User: The target is a nucleotidyltransferase domain-containing protein from Alphaproteobacteria, possibly just one domain of it. The site is a loop and its neighbouring helices, and the binder is an antibody Fv.

Target sequence: MRRHDAIAALKGQSDAMRALGATGLYLFGSTVRDGASGSSDLDVFVDYDVHSSFSLIELVEIKQLLELRLGVQVDLTTRDSLDPLLRDRIEAWAERIF

Starting binder: VH: EVQLVESGGGLVQPGGSLRLSCAASGYSISGSSINWVRQAPGKGLEWVGRINGLILITQYSGKFKGRFTISADTSKNTAYLQMNSLRAEDTAVYYCARFLLGPGGRLDVWGQGTLVTVSS VL: DIQMTQSPSSLSASVGDRVTITCRSSQSLSLFNDVYFLEWYQQKPGKAPKLLIYKASNLHSGVPSRFSGSGSGTDFTLTISSLQPEDFATYYCFQNYDLPMTFGQGTKVEIK

Co-folded model of the target and the binder:
Amino acid sequence: MRRHDAIAALKGQSDAMRALGATGLYLFGSTVRDGASGSSDLDVFVDYDVHSSFSLIELVEIKQLLELRLGVQVDLTTRDSLDPLLRDRIEAWAERIF
Amino acid sequence: EVQLVESGGGLVQPGGSLRLSCAASGYSISGSSINWVRQAPGKGLEWVGRINGLILITQYSGKFKGRFTISADTSKNTAYLQMNSLRAEDTAVYYCARFLLGPGGRLDVWGQGTLVTVSS
Amino acid sequence: DIQMTQSPSSLSASVGDRVTITCRSSQSLSLFNDVYFLEWYQQKPGKAPKLLIYKASNLHSGVPSRFSGSGSGTDFTLTISSLQPEDFATYYCFQNYDLPMTFGQGTKVEIK
Repeated sequence: MRRHDAIAALKGQSDAMRALGATGLYLFGSTVRDGASGSSDLDVFVDYDVHSSFSLIELVEIKQLLELRLGVQVDLTTRDSLDPLLRDRIEAWAERIF
Repeated sequence: EVQLVESGGGLVQPGGSLRLSCAASGYSISGSSINWVRQAPGKGLEWVGRINGLILITQYSGKFKGRFTISADTSKNTAYLQMNSLRAEDTAVYYCARFLLGPGGRLDVWGQGTLVTVSS
Repeated sequence: DIQMTQSPSSLSASVGDRVTITCRSSQSLSLFNDVYFLEWYQQKPGKAPKLLIYKASNLHSGVPSRFSGSGSGTDFTLTISSLQPEDFATYYCFQNYDLPMTFGQGTKVEIK
């Protein structure tokens, strides 16, 4: 899946993702460079309100939703779970979806 | 007044199938997940699975090995548990319970339960 | 799967007693915060479970104030400050942090 198509498809899911407790969604990584590859993964991380009811269950539901709607494998993590050595770089280059 | 009412329980032979219903009133199931929980006679509570009423995505306990399927018809405000290849150990009272989407989520409303008996 | 272990499995008590039930999870029930996805349920014979406590310490609407929950990490406690006749029941802890959601084995509170 090409980067531009991924961004558009992810934006289409913004309302559903907010209903699942996400307060932000970011696309990162190089998986979109493989746009025609059958092994492409989509790398995203989410923000959530740390004082909310957001748990691992919501992460599972968001991953399943995105995989169902986009038709590709999705690697989902939280901002807090990003590698500390890479976090600043990832955040600087990530595409904000919402 | 929010209510959940299970139905469809009964006697079934091993290897048989049964579909349970969880009819909701007083709110829309699209604002919650519906969770199925069972209790074998004299035993504790066991989570079976759930359906998210907004996005219609399901999750299951691995114990059932694909024998159970959860679905919903939001126009009827009803969730379903389809049980196939039933075994004696599936004998239990089956409850549905709602888990509101969003920050207040918890299993706050339960149905009265419906008994499933699997016996030859 | 997250294992939920309750202690004791049963207890006998008199009306007016302070009752304490513990629940231990096999892993922490929170992400990166102080929100613990642990609930307590009361169940009487032939009846559906009734929610008492959610997020470890929040009293559900309509539940008497003699019920309280506490704990963090993996160790949680339900306390009934002065046991009443209607409190003789089985109590379950429950985690809704990770799938599959899991219950403790239950604690039966009986009349002494």

How do they meet?

Expert: All structures and binding outcomes here come from computation, not measurement. H: and L: mark the binder's heavy and light chains, unprefixed residues are the target's, and numbering is sequential along each chain.

The light chain covers the target loop from Tyr48 to Ser55 and the start of the following helix. The heavy chain's CDR-H2 loop meets that helix at Glu61, Gln64 and Leu65. Each step is compared with the parent sequence, the best design so far.

User: Is the H:R50N variant predicted to be the better binder?

Expert: No, predicted worse, so the parent sequence stays. H:Arg50 in CDR-H2 forms a salt bridge with Glu61, while the shorter, neutral asparagine makes no lasting contact. H:Asn52 also stops packing against Glu61, and H:Gln59 loses its hydrogen bond to it, suggesting that the arginine organizes this polar cluster.

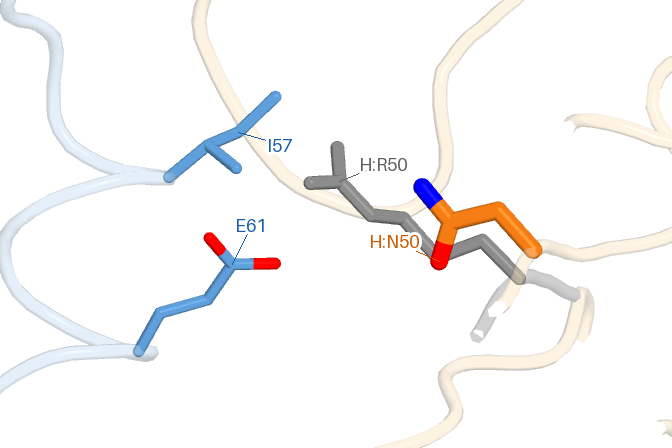
H:R50N beside Ile57 and Glu61, with the old side chain gray, the new one orange and target residues blue. Throughout, dashed lines are the polar contacts of just the one model drawn; the text counts only contacts that most of the models share.

User: How would binding shift with H:T58L?

Expert: It would likely weaken, so threonine stays. Either residue only grazes Gln64 from this CDR-H2 position, and the contacts don't explain the loss.

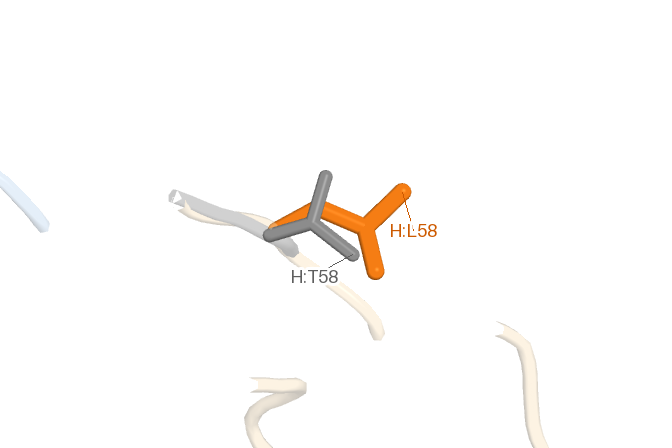
H:T58L, with no target residue near enough to draw.

User: Is L:F37H worse at binding than the parent sequence?

Expert: No, it's predicted better and is carried forward. In CDR-L1, phenylalanine rests against Ser53, Phe54 and Ser55. Histidine still meets both serines but hydrogen-bonds to the Phe54 backbone, and H:Pro103 gains contact with Ser52. A polar ring probably suits this loop's exposed backbone better.

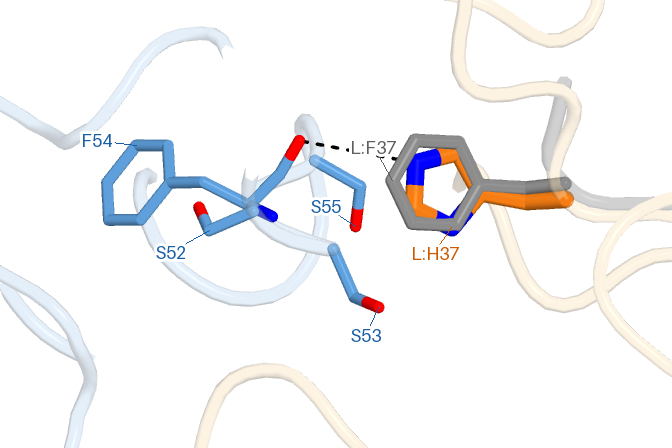
L:F37H with Ser52, Ser53, Phe54 and Ser55.

User: What does H:I55F do to the strength of the complex?

Expert: It is predicted to strengthen it, and joins the parent sequence. Isoleucine in CDR-H2 touches Leu20 and Leu65; phenylalanine also reaches Ala16 and Ala19, apparently covering this hydrophobic patch between helices more fully. Nearby, H:Ile57 gains contact with Glu61, and the H:Thr58 backbone bonds to Gln64.

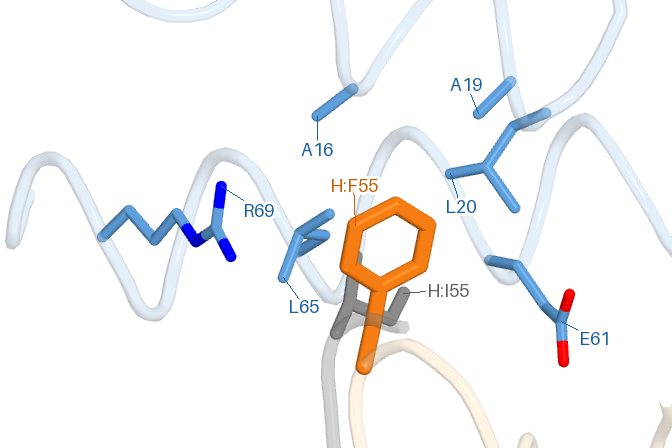
H:I55F with Ala16, Ala19, Leu20 and Leu65.

User: Is H:R50G with H:Q59M predicted to bind better?

Expert: No, predicted worse, and both are dropped. Glycine gives up the Glu61 salt bridge. Methionine lies against Ile57 and Glu61 but lacks glutamine's hydrogen bonds to Glu61 and Gln64. H:Asn52's packing and H:Thr58's backbone bond go too. Lost polar pairing is a plausible cause, though the blame can't be divided.

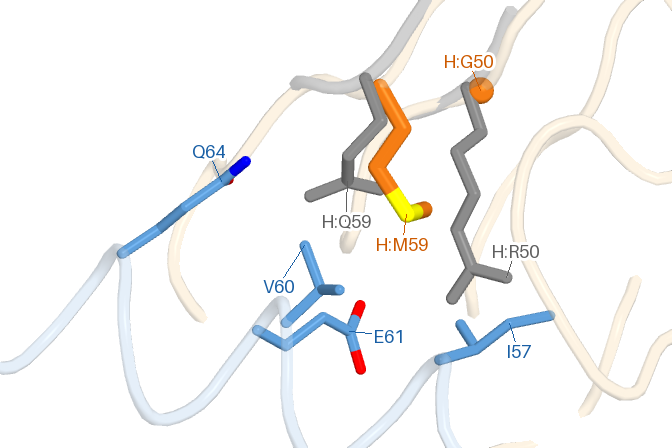
H:R50G and H:Q59M with Ile57, Val60, Glu61 and Gln64.

User: How would binding shift with L:N96T and L:Y97K?

Expert: It would probably not shift, so neither is kept. In CDR-L3, L:Asn96 only brushes Ser55 and Ile57, whereas threonine's backbone bonds to Ser55. Lysine loses tyrosine's packing against Ser55 but retains the main-chain bonds to Ser55, Leu56 and Ile57, which may explain the tolerance.

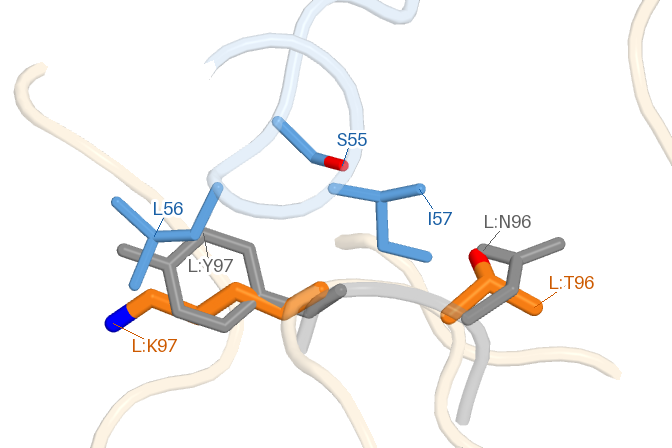
L:N96T and L:Y97K with Ser55, Leu56 and Ile57.

User: Is L:N33G worse at binding than the parent sequence?

Expert: No, they're predicted comparable, and asparagine stays. This CDR-L1 residue leans on Val50 and hydrogen-bonds to its backbone. Glycine does neither, so those contacts seem dispensable.

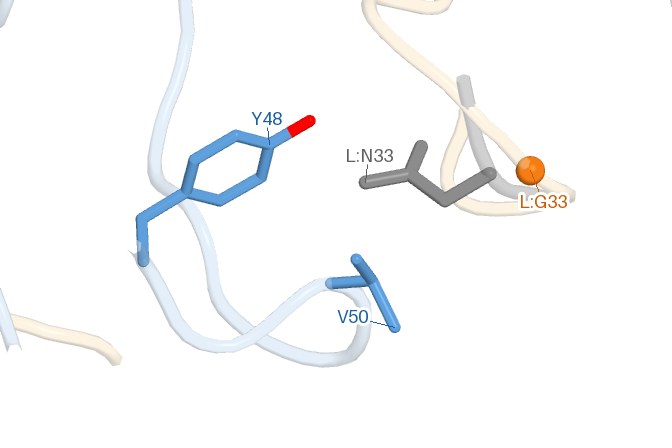
L:N33G with Tyr48 and Val50.

User: What do H:R50W and L:L31Y do to the complex?

Expert: They are predicted to weaken it greatly and are discarded. In the parent sequence, H:Arg50 pairs with Glu61, and L:Leu31 in CDR-L1 nestles against Tyr48, Phe54, Ser55 and Leu56. The variant cannot be placed reliably on the target, so its contacts are unknown. Crowding by either bulky ring is only a guess.

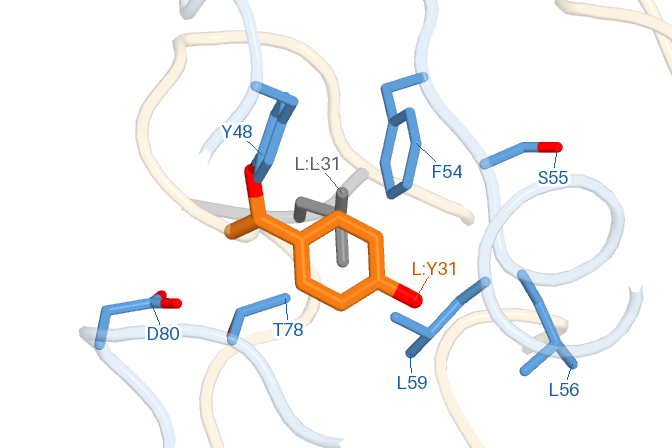
L:L31Y with Tyr48, Phe54, Ser55 and Leu56.

User: Is H:Q59K predicted to be the better binder?

Expert: No, predicted far worse, so glutamine stays. Its hydrogen bonds to Glu61 and Gln64 vanish, and lysine finds no stable partner despite the nearby acid. The position seems to need the amide's geometry more than a positive charge.

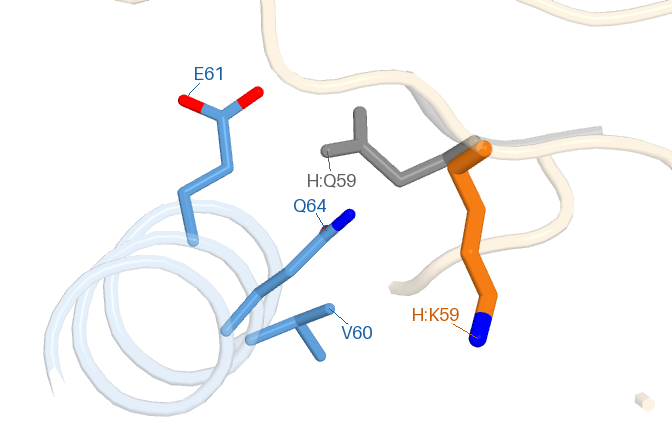
H:Q59K with Val60, Glu61 and Gln64.

User: How would binding shift if H:Q59K came with L:Y97I?

Expert: It would likely weaken sharply, and neither is kept. Lysine merely skims Gln64 in place of glutamine's hydrogen bonds. Isoleucine preserves tyrosine's backbone bonds but not its packing against Ser55 and Leu56, and H:Phe55 loses Ala19. Since H:Q59K alone is so damaging, it could account for the result.

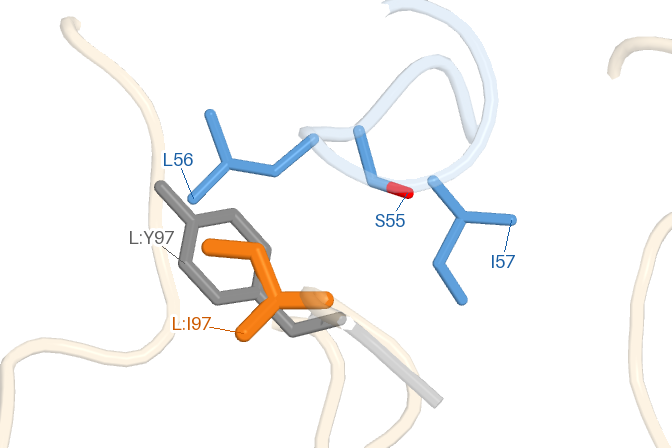
L:Y97I with Ser55, Leu56 and Ile57.

User: Is L:F32Q with L:N96R worse than the parent sequence?

Expert: No, it's predicted to bind better, and both are carried forward. Where asparagine hardly reaches the target, L:Arg96 forms a salt bridge with Glu58, lies along Ser53, and hydrogen-bonds to Ser55 and the Ser53 backbone. In CDR-L1, L:Gln32 keeps phenylalanine's contact with Asp80 but not Ser81.

Elsewhere, H:Phe55 reaches Arg69, L:His37 bonds to the Ser53 backbone, and L:Asn33 trades Val50 packing for a bond to Tyr48. H:Gln59 loses its Glu61 bond, and L:Tyr97 its Ser55 packing. Arginine's reach and charge plausibly help, but neither change is tested alone.

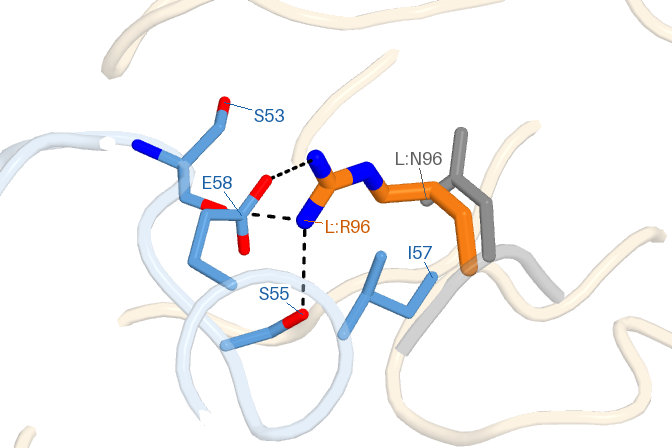
L:N96R with Ser53, Ser55, Ile57 and Glu58.

User: What do H:N52H and H:G104T do to the strength of the complex?

Expert: Nothing notable is predicted, so the parent sequence stands. Histidine swaps asparagine's Glu61 hydrogen bond for contact with Leu20, and threonine loses glycine's faint touch on Ser53. In CDR-H3, H:Phe99 and H:Gly102 engage Ser53 and H:Leu101 meets Glu58, while H:Pro103 lets go of Ser52 and Ser53. H:Phe55 also loses Arg69. Gains and losses may cancel.

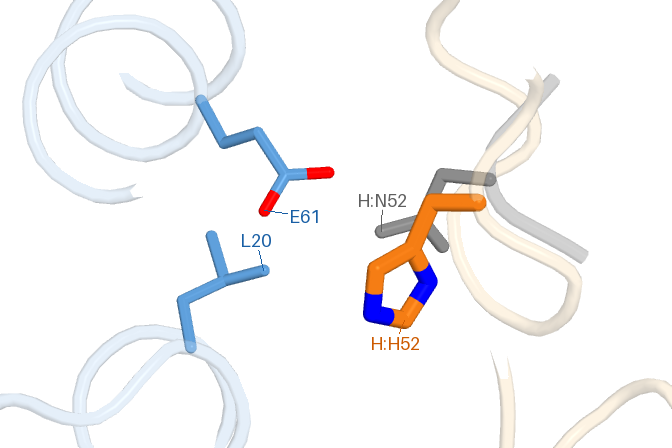
H:N52H with Leu20 and Glu61.

User: Is L:Y97L predicted to bind better?

Expert: No, predicted comparable, and tyrosine stays. Leucine still sits against Leu56 and keeps the backbone bonds to Ser55 and Leu56, though the one to Ile57 goes, as does L:Asn33's bond to Tyr48. The aromatic ring appears unnecessary.

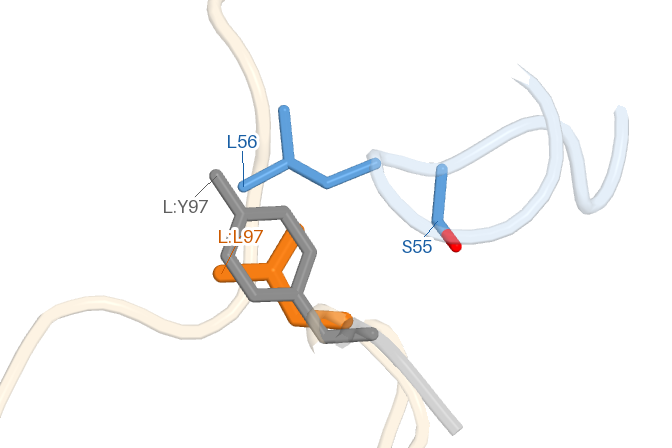
L:Y97L with Ser55 and Leu56.

User: How would binding shift with H:I57M and H:G104Y?

Expert: It would probably hold steady, and neither is adopted. Methionine covers Glu61, Gln64 and Leu65 just as isoleucine does, and tyrosine, like glycine, scarcely meets Ser53. H:Pro103 picks up Gly21 and Phe54 without evident benefit.

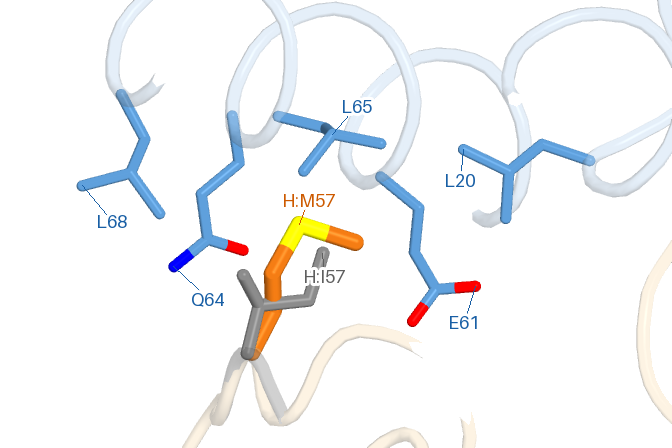
H:I57M with Glu61, Gln64 and Leu65.

User: Is H:P103K worse at binding than the parent sequence?

Expert: No, they're computed to be comparable, and proline remains. Lysine gives up proline's Ser52 packing and main-chain bond with Ser53, and H:Ile57 loses Gln64. This part of CDR-H3 seems to contribute little.

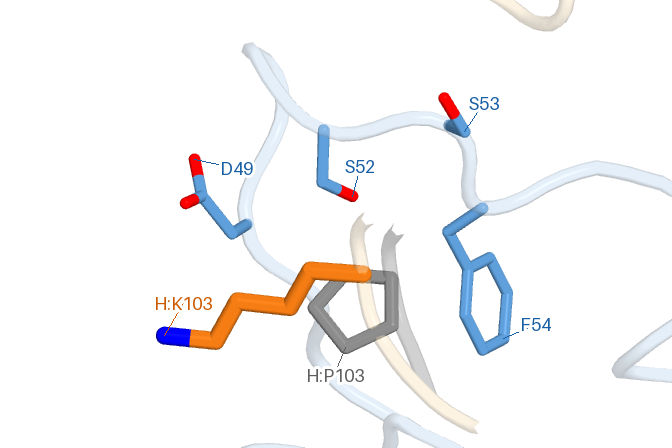
H:P103K with Asp49, Ser52, Ser53 and Phe54.

User: What does H:F99W do to the complex?

Expert: Its predicted strength is about the same, so the change isn't kept. Phenylalanine in CDR-H3 grazes Glu58, and the larger tryptophan only grazes Ile57 and Glu58. H:Ile57 loses Gln64 and H:Pro103 loses Ser52, at no apparent cost.

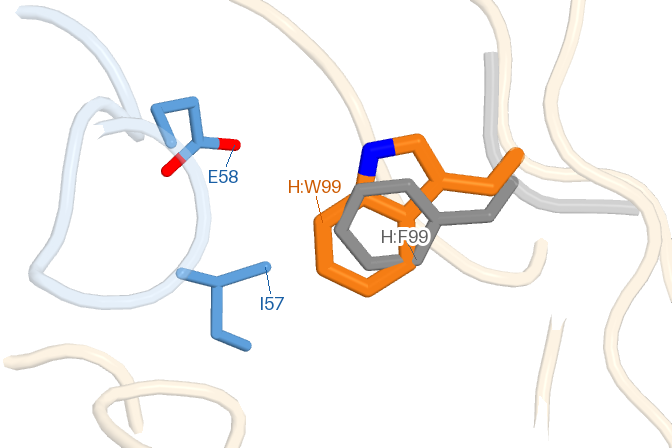
H:F99W with Ile57 and Glu58.

User: Is L:N33Q predicted to be the better binder?

Expert: No, predicted comparable, so asparagine stays. The longer amide loses the hydrogen bonds to Tyr48 and the Val50 backbone. Neighbouring L:Gln32 may compensate, since it now bonds to Tyr48 and touches Val50.

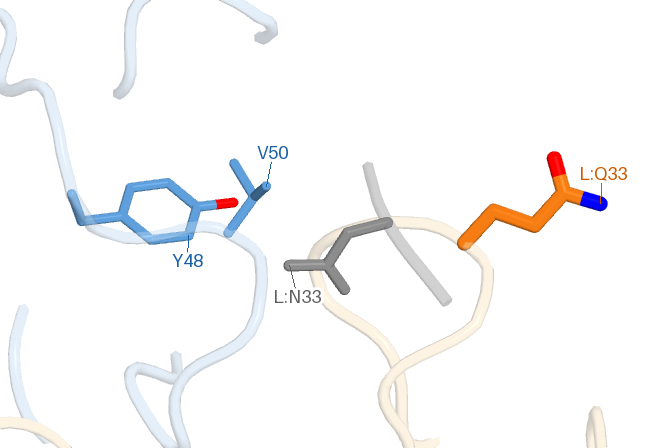
L:N33Q with Tyr48 and Val50.

User: How would binding shift with H:P103D?

Expert: It would probably not shift, and proline is retained. Aspartate keeps the Ser52 contact and extends the hydrogen bonding with Ser53. Perhaps offsetting this, H:Phe55 loses Arg69, L:Asn33 loses Tyr48, and L:His37 loses its bond to the Ser53 backbone.

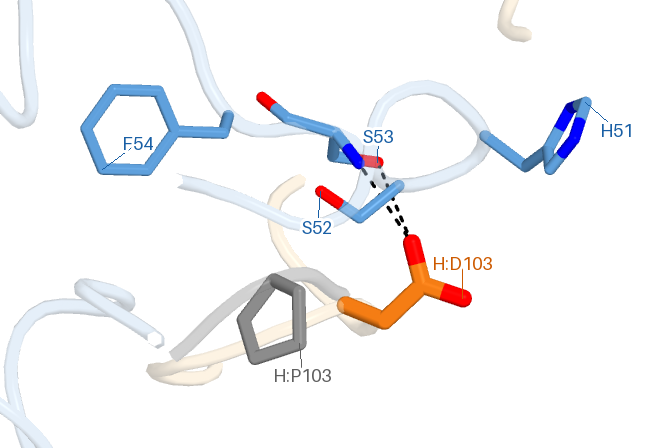
H:P103D with His51, Ser52, Ser53 and Phe54.

User: Which design is best overall?

Expert: The one carrying H:I55F, L:F32Q, L:F37H and L:N96R. It is predicted to bind far better than the start, with a confidently modelled interface.

Final binder: VH: EVQLVESGGGLVQPGGSLRLSCAASGYSISGSSINWVRQAPGKGLEWVGRINGLFLITQYSGKFKGRFTISADTSKNTAYLQMNSLRAEDTAVYYCARFLLGPGGRLDVWGQGTLVTVSS VL: DIQMTQSPSSLSASVGDRVTITCRSSQSLSLQNDVYHLEWYQQKPGKAPKLLIYKASNLHSGVPSRFSGSGSGTDFTLTISSLQPEDFATYYCFQRYDLPMTFGQGTKVEIK

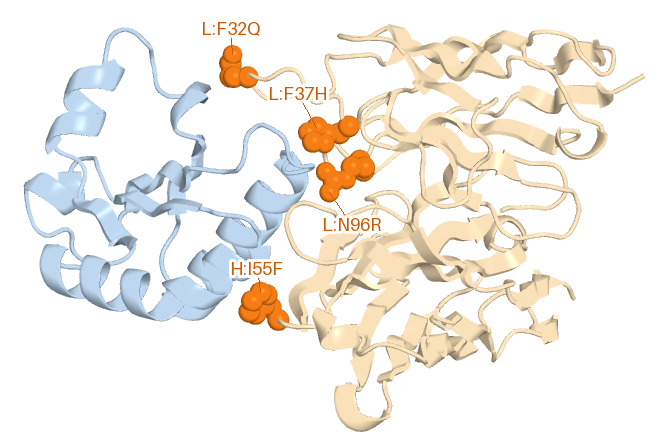
The final complex, with the target pale blue, the binder pale orange and side chains that differ from the start as orange spheres.

User: What does this target want from a binder?

Expert: On the helices, the predictions favor arginine at H:50 to pair with Glu61, glutamine at H:59 to hydrogen-bond with Gln64, and a large hydrophobic ring at H:55 over Ala16, Ala19, Leu20 and Leu65.

Along the loop, they favor histidine at L:37 to bond with the target's backbone, and arginine at L:96 reaching Ser53, Ser55 and Glu58, supported only in combination with L:Gln32. L:Leu31, L:Leu99 and L:Met101 supply hydrophobic packing around Leu56 and Ile57, though none is tested alone. L:97 seems to work mainly through its backbone, while L:33, H:99, H:103 and H:104 tolerate the changes tried without gaining from them.

The predictions argue against replacing H:Arg50, against leucine at H:58, and most strongly against lysine at H:59 or the pairing of tryptophan at H:50 with tyrosine at L:31.